# Nanobody replacements against the ribosome maturation factor RimM

Target, RimM from Gammaproteobacteria: MSAEEYLSVGQISGVFGIKGWVKVFSYTDPRENILAYSPWCLRKNDQIREFKVLAGRRQGAAVVAELEDLDDRDAAMALMGSEILIRRQQLPEPADGEYYWTDLIGLRVVNQAAMELGVVDHLLETGANDVVVVSDGQQERLIPFLMGQTILKVDTEKGCILVDWDADF

Starting binder, a 118-residue nanobody: QVQLVETGGGLVQPGGSLKLSCAASGSHFNNYKYGWYRQAPGKQRELVATMSVRGKTYSEDSVKGRFTISRDNAKNTVYLQMNSLKPEDTAVYYCNAVNVFRREGAYWGQGTQVTVSS

The site combined hydrophobic RimM residues, including L7, V9, I86 and L91, with charged ones such as R88, E93 and D103. All three of the nanobody's CDR loops reached it, along with some framework residues. Numbering is sequential along each chain and follows no antibody scheme. All structures and effects on binding were computed, not measured.

## CDR2 and CDR3 around RimM R88 and L91

Trial 1 combined V53Q, V100S and F101S. Judged against the starting design, the variant's predicted hold on the target was looser. Binder V53 had packed on RimM L7, R88 and L91, V100 had only grazed the target, and F101 had sat among RimM L7, V9, T28, Y37, I86 and L91. No reliable pose emerged. Polar side chains probably suited this greasy surface poorly, though their separate effects were unresolved.

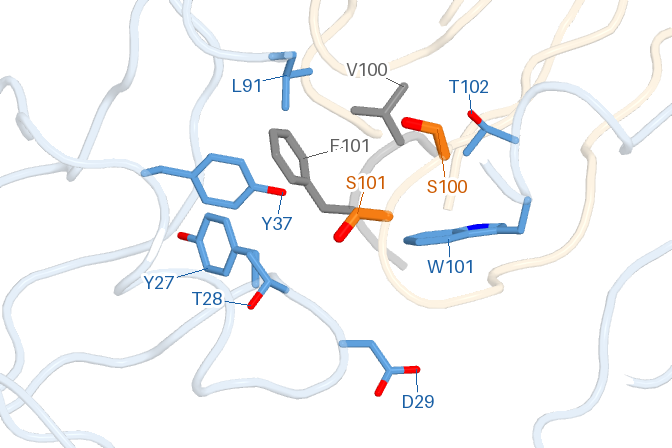
F101S and V100S near RimM Y37, L91 and W101, with old side chains gray, new ones orange and target residues blue. Throughout, dashed lines are the polar contacts of just the one model drawn; a bond that most other predictions lack is treated as absent in the text.

Trial 2 made the replacement G55Y in CDR2, and the predicted consequence was strengthened binding. The glycine had made no steady contact. The tyrosine packed on RimM R88 and hydrogen-bonded both to it and to the backbone of RimM E4, so a ring with a polar tip seemed to suit this spot. Binder N30 also traded its bond to RimM Y6 for one to R88. This variant became the running best.

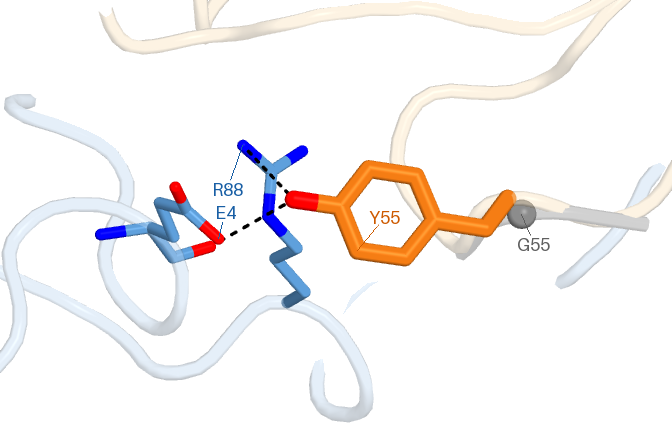
G55Y beside RimM E4 and R88.

Trial 3 paired F101W with G105L, and the model said the pair greatly weakened the interface. Binder G105 had had no steady partner, and the variant could not be placed with confidence. Tryptophan may have been too bulky for the phenylalanine's pocket, or leucine may have distorted CDR3 where glycine had allowed flexibility.

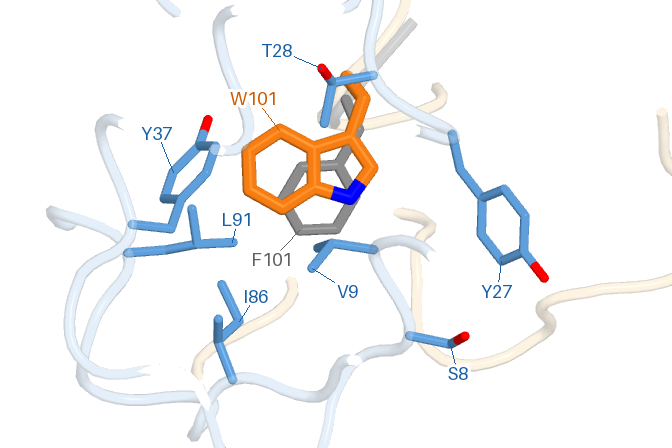
F101W among RimM V9, Y37, I86 and L91.

After K33R in trial 4, the binder was expected to bind about as before. This CDR1 lysine had formed a salt bridge with RimM D103 in the starting design but had no steady contact in the running best. Arginine kept the charge and merely brushed RimM T102 and D103. The replacement was not carried forward.

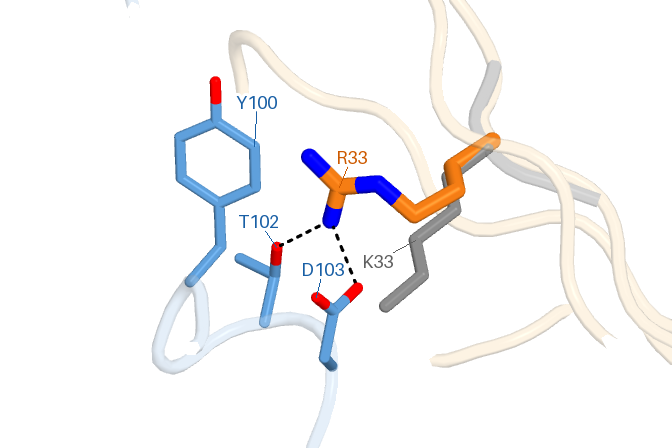
K33R near RimM Y100, T102 and D103.

Trial 5 combined R54F, Y55G and E104G. Next to the running best, the variant was predicted to bind far worse, and it had no dependable pose. Binder R54 had formed a salt bridge with RimM E93 and a hydrogen bond to the L91 backbone, while binder E104 had made no steady contact. Undoing the tyrosine from trial 2 probably contributed, but the other replacements could have too.

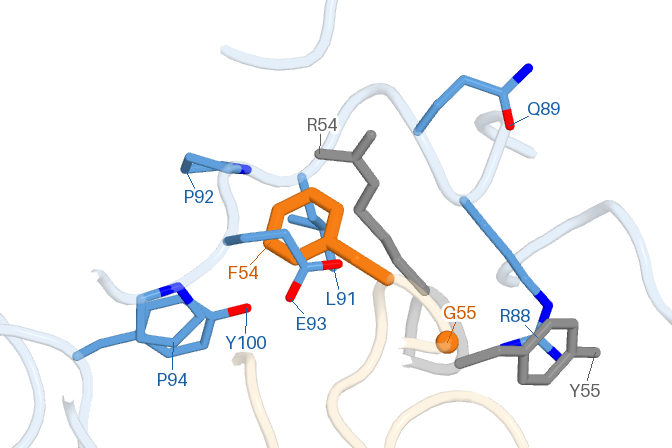
R54F and Y55G near RimM R88, L91 and E93.

Trial 6 introduced S52Y and R54E. Against the running best, the modelled hold was much looser. Binder S52 had only skimmed RimM E93, and a tyrosine may have crowded that space. Glutamate at 54 would have put a negative charge beside the same acidic residue. With no trustworthy pose, both explanations remained inferences.

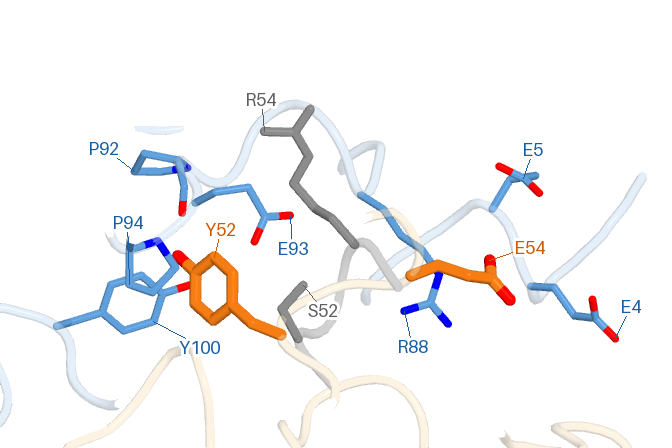
R54E and S52Y near RimM R88, E93 and Y100.

## The RimM 27–29 loop and the surface from L91 to I105

Trial 7 made R102E and R103H in CDR3, with weakened binding as the computed consequence. Binder R102 had lain along RimM Y27, T28 and D29 and hydrogen-bonded to the Y27 backbone, whereas R103 had lightly touched RimM D29 and W101. The variant found no convincing pose. Losing positive charge and adding an acid near RimM D29 was a plausible cause.

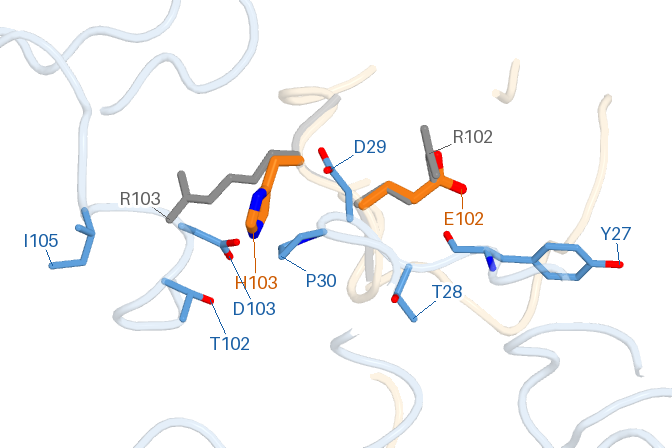
R102E and R103H near RimM Y27, D29 and D103.

Trial 8 combined K33R, R54F and E104R, and the model said they strengthened the interface. Binder R33 now hydrogen-bonded to the backbones of RimM T102 and I105. F54 gave up the arginine's salt bridge and packed on RimM L91, E93 and Y100, a surface with room for aromatic contact. R104 just reached RimM H122 and L124. K33R alone had been neutral and R54F had appeared in a poorer variant, so the accompanying replacements apparently mattered. All three entered the running best.

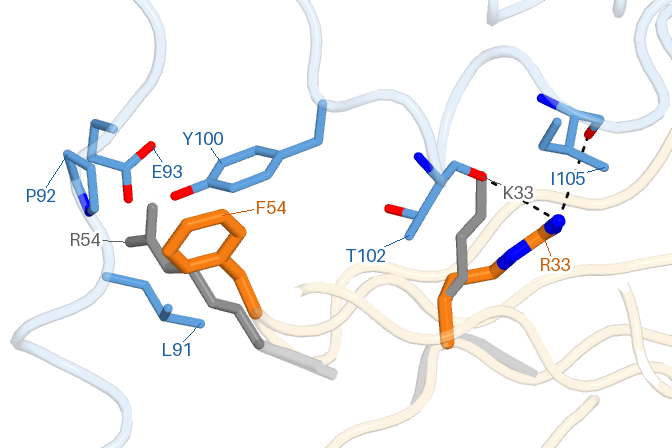
R54F and K33R beside RimM L91, E93, Y100, T102 and I105.

After F101T alone in trial 9, the binder was expected to bind far more loosely, and no reliable pose remained. A small, partly polar threonine could hardly fill the space that phenylalanine had occupied among RimM L7, V9, Y37, I86 and L91. This isolated replacement marked binder F101 as a likely anchor, consistent with trials 1 and 3.

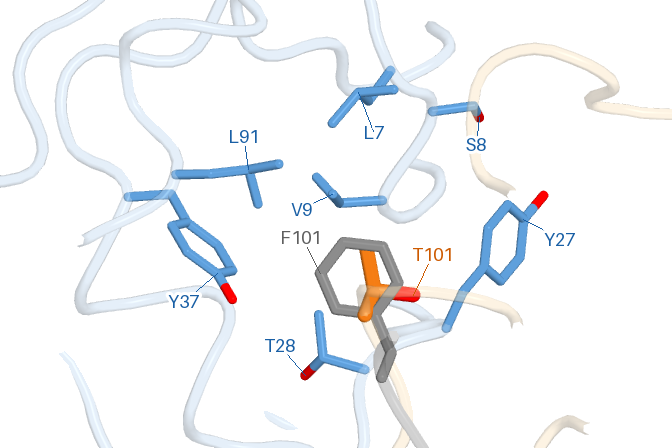
F101T near RimM L7, V9, Y37 and L91.

Trial 10 paired F54G with Y55E. Next to the running best, the variant was predicted to bind much worse. It lost both CDR2 rings, one from RimM L91, E93 and Y100 and the other from RimM R88, and could not be confidently placed. Glutamate might have paired with R88, but it would also have lain near the target's acidic E4 and E5.

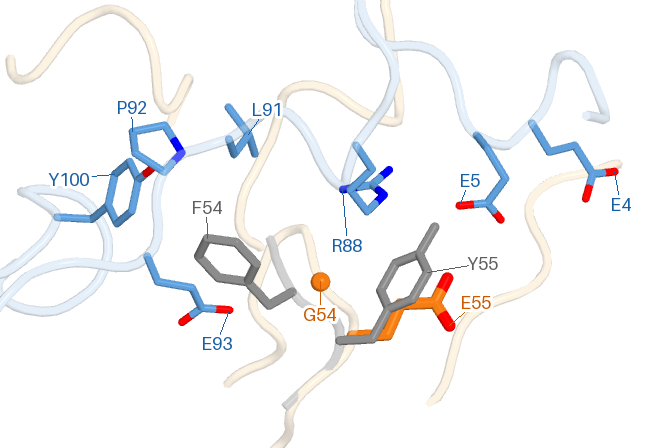
F54G and Y55E near RimM E4, E5, R88, L91 and Y100.

## The RimM N-terminus and the CDR2 contacts

Trial 11 introduced N30F and S52N. Judged against the running best, the predicted hold was firmer. Binder F30 exchanged hydrogen bonds with RimM Y6 and R88 for packing along RimM E5, Y6 and L7. N52 hydrogen-bonded to RimM D103, which the shorter serine had scarcely reached, and binder Y55 gained a bond to RimM E5. Either replacement could have helped, and both joined the running best.

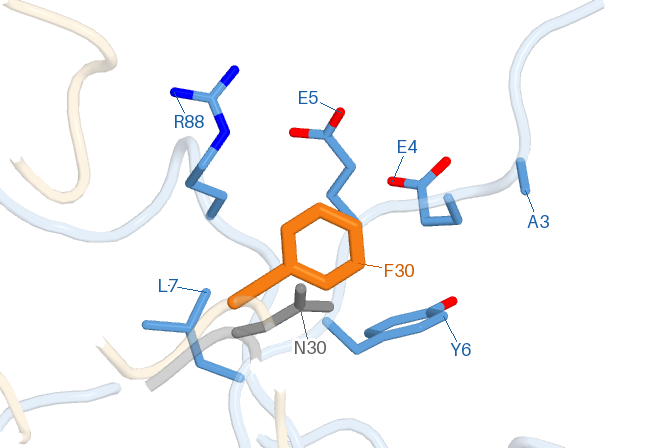
N30F beside RimM E5, Y6, L7 and R88.

Trial 12 made F30N and Y55G, and the predicted consequence was greatly weakened binding. Binder N30 recovered its bond to the RimM Y6 backbone, but the ring's packing was gone, and G55 made no steady contact with RimM E5 or R88. Binder N52 also lost its bond to RimM D103, and F54 lost some packing, suggesting that these neighbouring contacts supported one another.

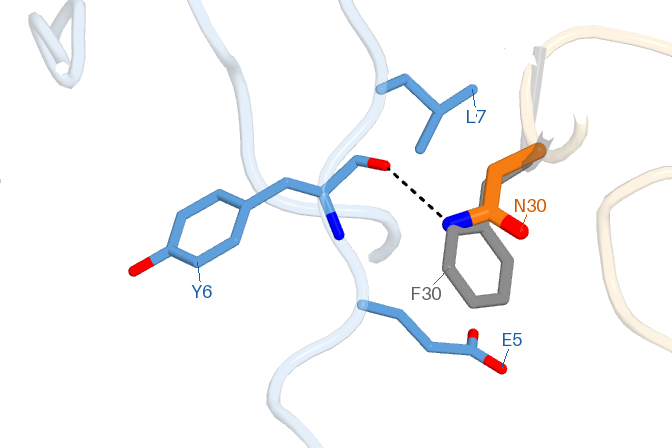
F30N beside RimM E5, Y6 and L7.

Trial 13 combined F54N and R102P, which the model said severely weakened the interface. Binder F54 had covered RimM L91 through P94 and Y100, a surface that asparagine only grazed. Proline packed on RimM Y27 but lost the arginine's hydrogen bond to it. Next door, binder F101 lost its backbone bond with RimM D29 and its contact with RimM Y37, perhaps because proline constrained the loop.

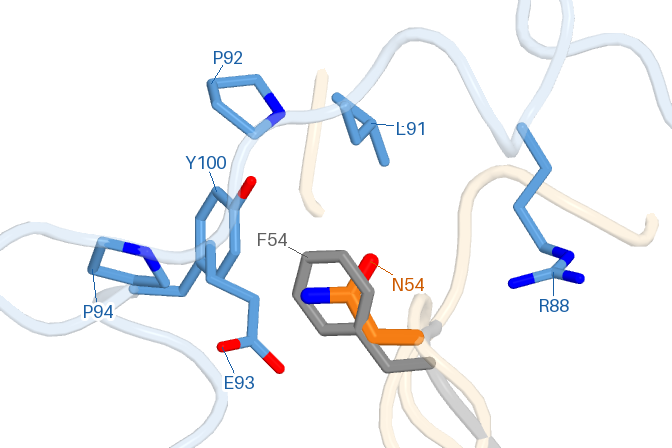
F54N near RimM L91, P92, E93, P94 and Y100.

After Y58L in trial 14, the binder was expected to bind much as before. The CDR2 tyrosine had packed on RimM K158 and G159, and leucine retained only the G159 contact. The ring therefore seemed dispensable at this edge of the site. The running best kept Y58.

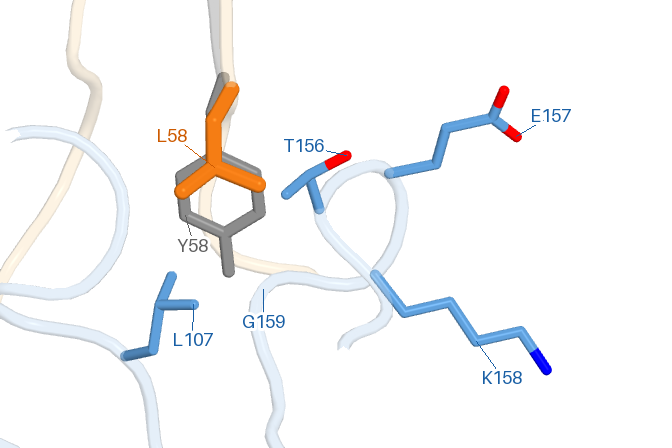
Y58L near RimM E157, K158 and G159.

Trial 15 combined Y55R, V100R and R102Y. Next to the running best, the variant was predicted to bind far worse, with no dependable pose. Arginine at 55 would have faced the like charge of RimM R88. At 100, a long charged side chain replaced a valine resting on RimM Y100, and binder R102 had bonded to the RimM Y27 backbone. Any of the three could have been responsible.

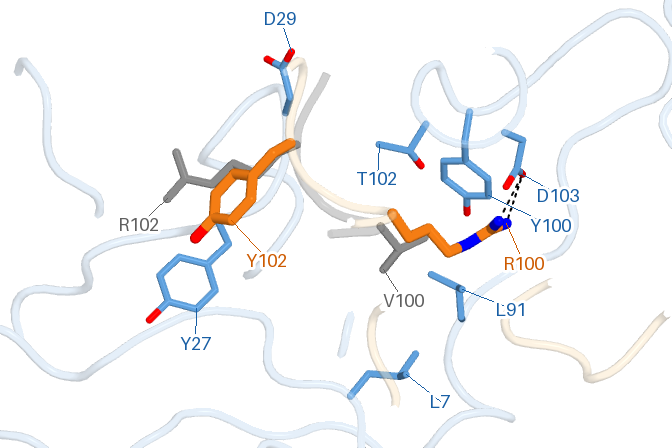
V100R and R102Y near RimM Y27, D29, L91 and Y100.

## CDR1 along the RimM strands

Trial 16 introduced H28Y and V98I. Against the running best, the computed hold was firmer. Binder H28 had packed only on RimM S8. The longer tyrosine also reached RimM R43, E83 and L85, hydrogen-bonding to R43 and E83. In CDR3, isoleucine kept the valine's contact with RimM T102 and extended to I105. Both appeared to fill available space, though neither was tried alone, and the pair became part of the running best.

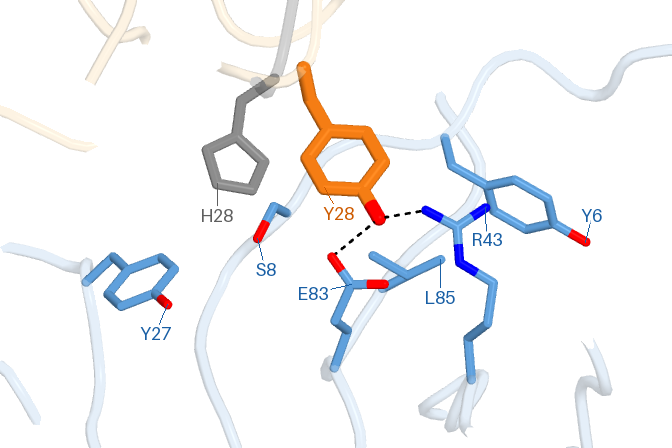
H28Y beside RimM S8, R43, E83 and L85.

Trial 17 made F30N alone, with weakened binding as the predicted consequence. Asparagine hydrogen-bonded to the backbones of RimM E4 and Y6 and packed on E4, but gave up the ring's contacts with RimM E5 and L7. Packing seemed to be worth more here than added hydrogen bonds. Farther away, binder R103 also lost contact with RimM L123.

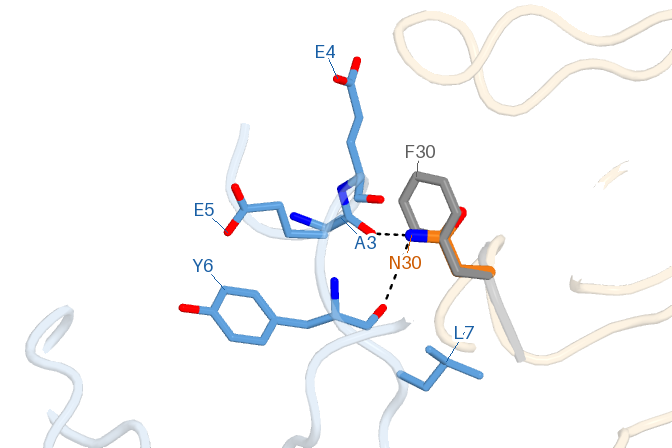
F30N near RimM E4, E5, Y6 and L7.

Trial 18 paired F30L with R102K, and the model said the interface weakened. Binder L30 still packed on RimM E5 but fell short of L7. K102 kept the bond to the RimM Y27 backbone but no longer packed on D29, and binder R103 lost its salt bridge to that aspartate. Both replacements were conservative, so shape may have mattered beyond hydrophobicity or charge. Neither was kept.

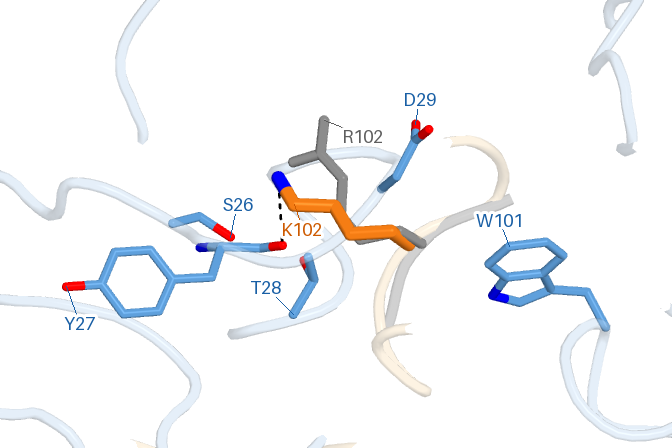
R102K near RimM Y27, D29 and W101.

## What RimM wants from a binder

The best design overall came from trial 16: QVQLVETGGGLVQPGGSLKLSCAASGSYFFNYRYGWYRQAPGKQRELVATMNVFYKTYSEDSVKGRFTISRDNAKNTVYLQMNSLKPEDTAVYYCNAINVFRRRGAYWGQGTQVTVSS

It carried H28Y, N30F, K33R, S52N, R54F, G55Y, V98I and E104R. Its predicted binding was far better than that of the start, and its interface was modelled with confidence.

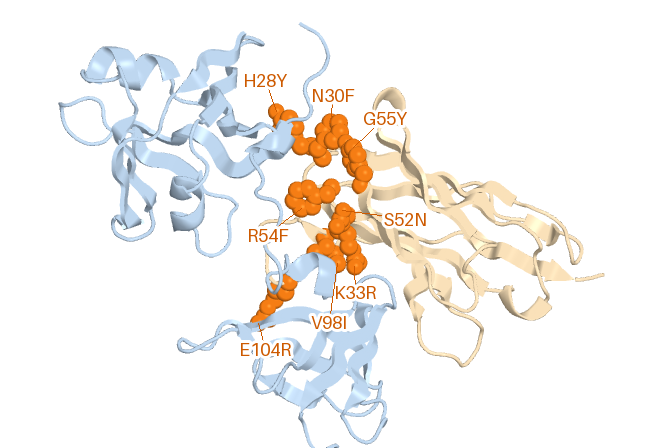
The whole final complex, with RimM pale blue, the binder pale orange and side chains that differ from the start as orange spheres.

The predictions favored aromatic side chains at several binder positions. Single replacements gave the clearest support to F101 in the pocket formed by RimM L7, V9, Y37, I86 and L91, to Y55 against RimM R88, and to F30 on RimM E5 and L7. Combined replacements supported F54 on RimM L91–P94 and Y100, and Y28 reaching RimM R43 and E83.

Around these rings, the favored design used binder R33 to bond to the RimM T102 and I105 backbones, N52 to bond to RimM D103, and I98 to pack on RimM T102 and I105. Binder R102 lay against RimM Y27 and D29, while R103 formed salt bridges with RimM D29, E125 and D130. Position 58 tolerated leucine.

The predictions argued against small or polar residues in place of the rings at 30, 54 and 101, and against glycine at 55. Variants with a charge at 55, an acid at 54 or 102, proline at 102 or tryptophan at 101 also fared poorly, although each carried other replacements too.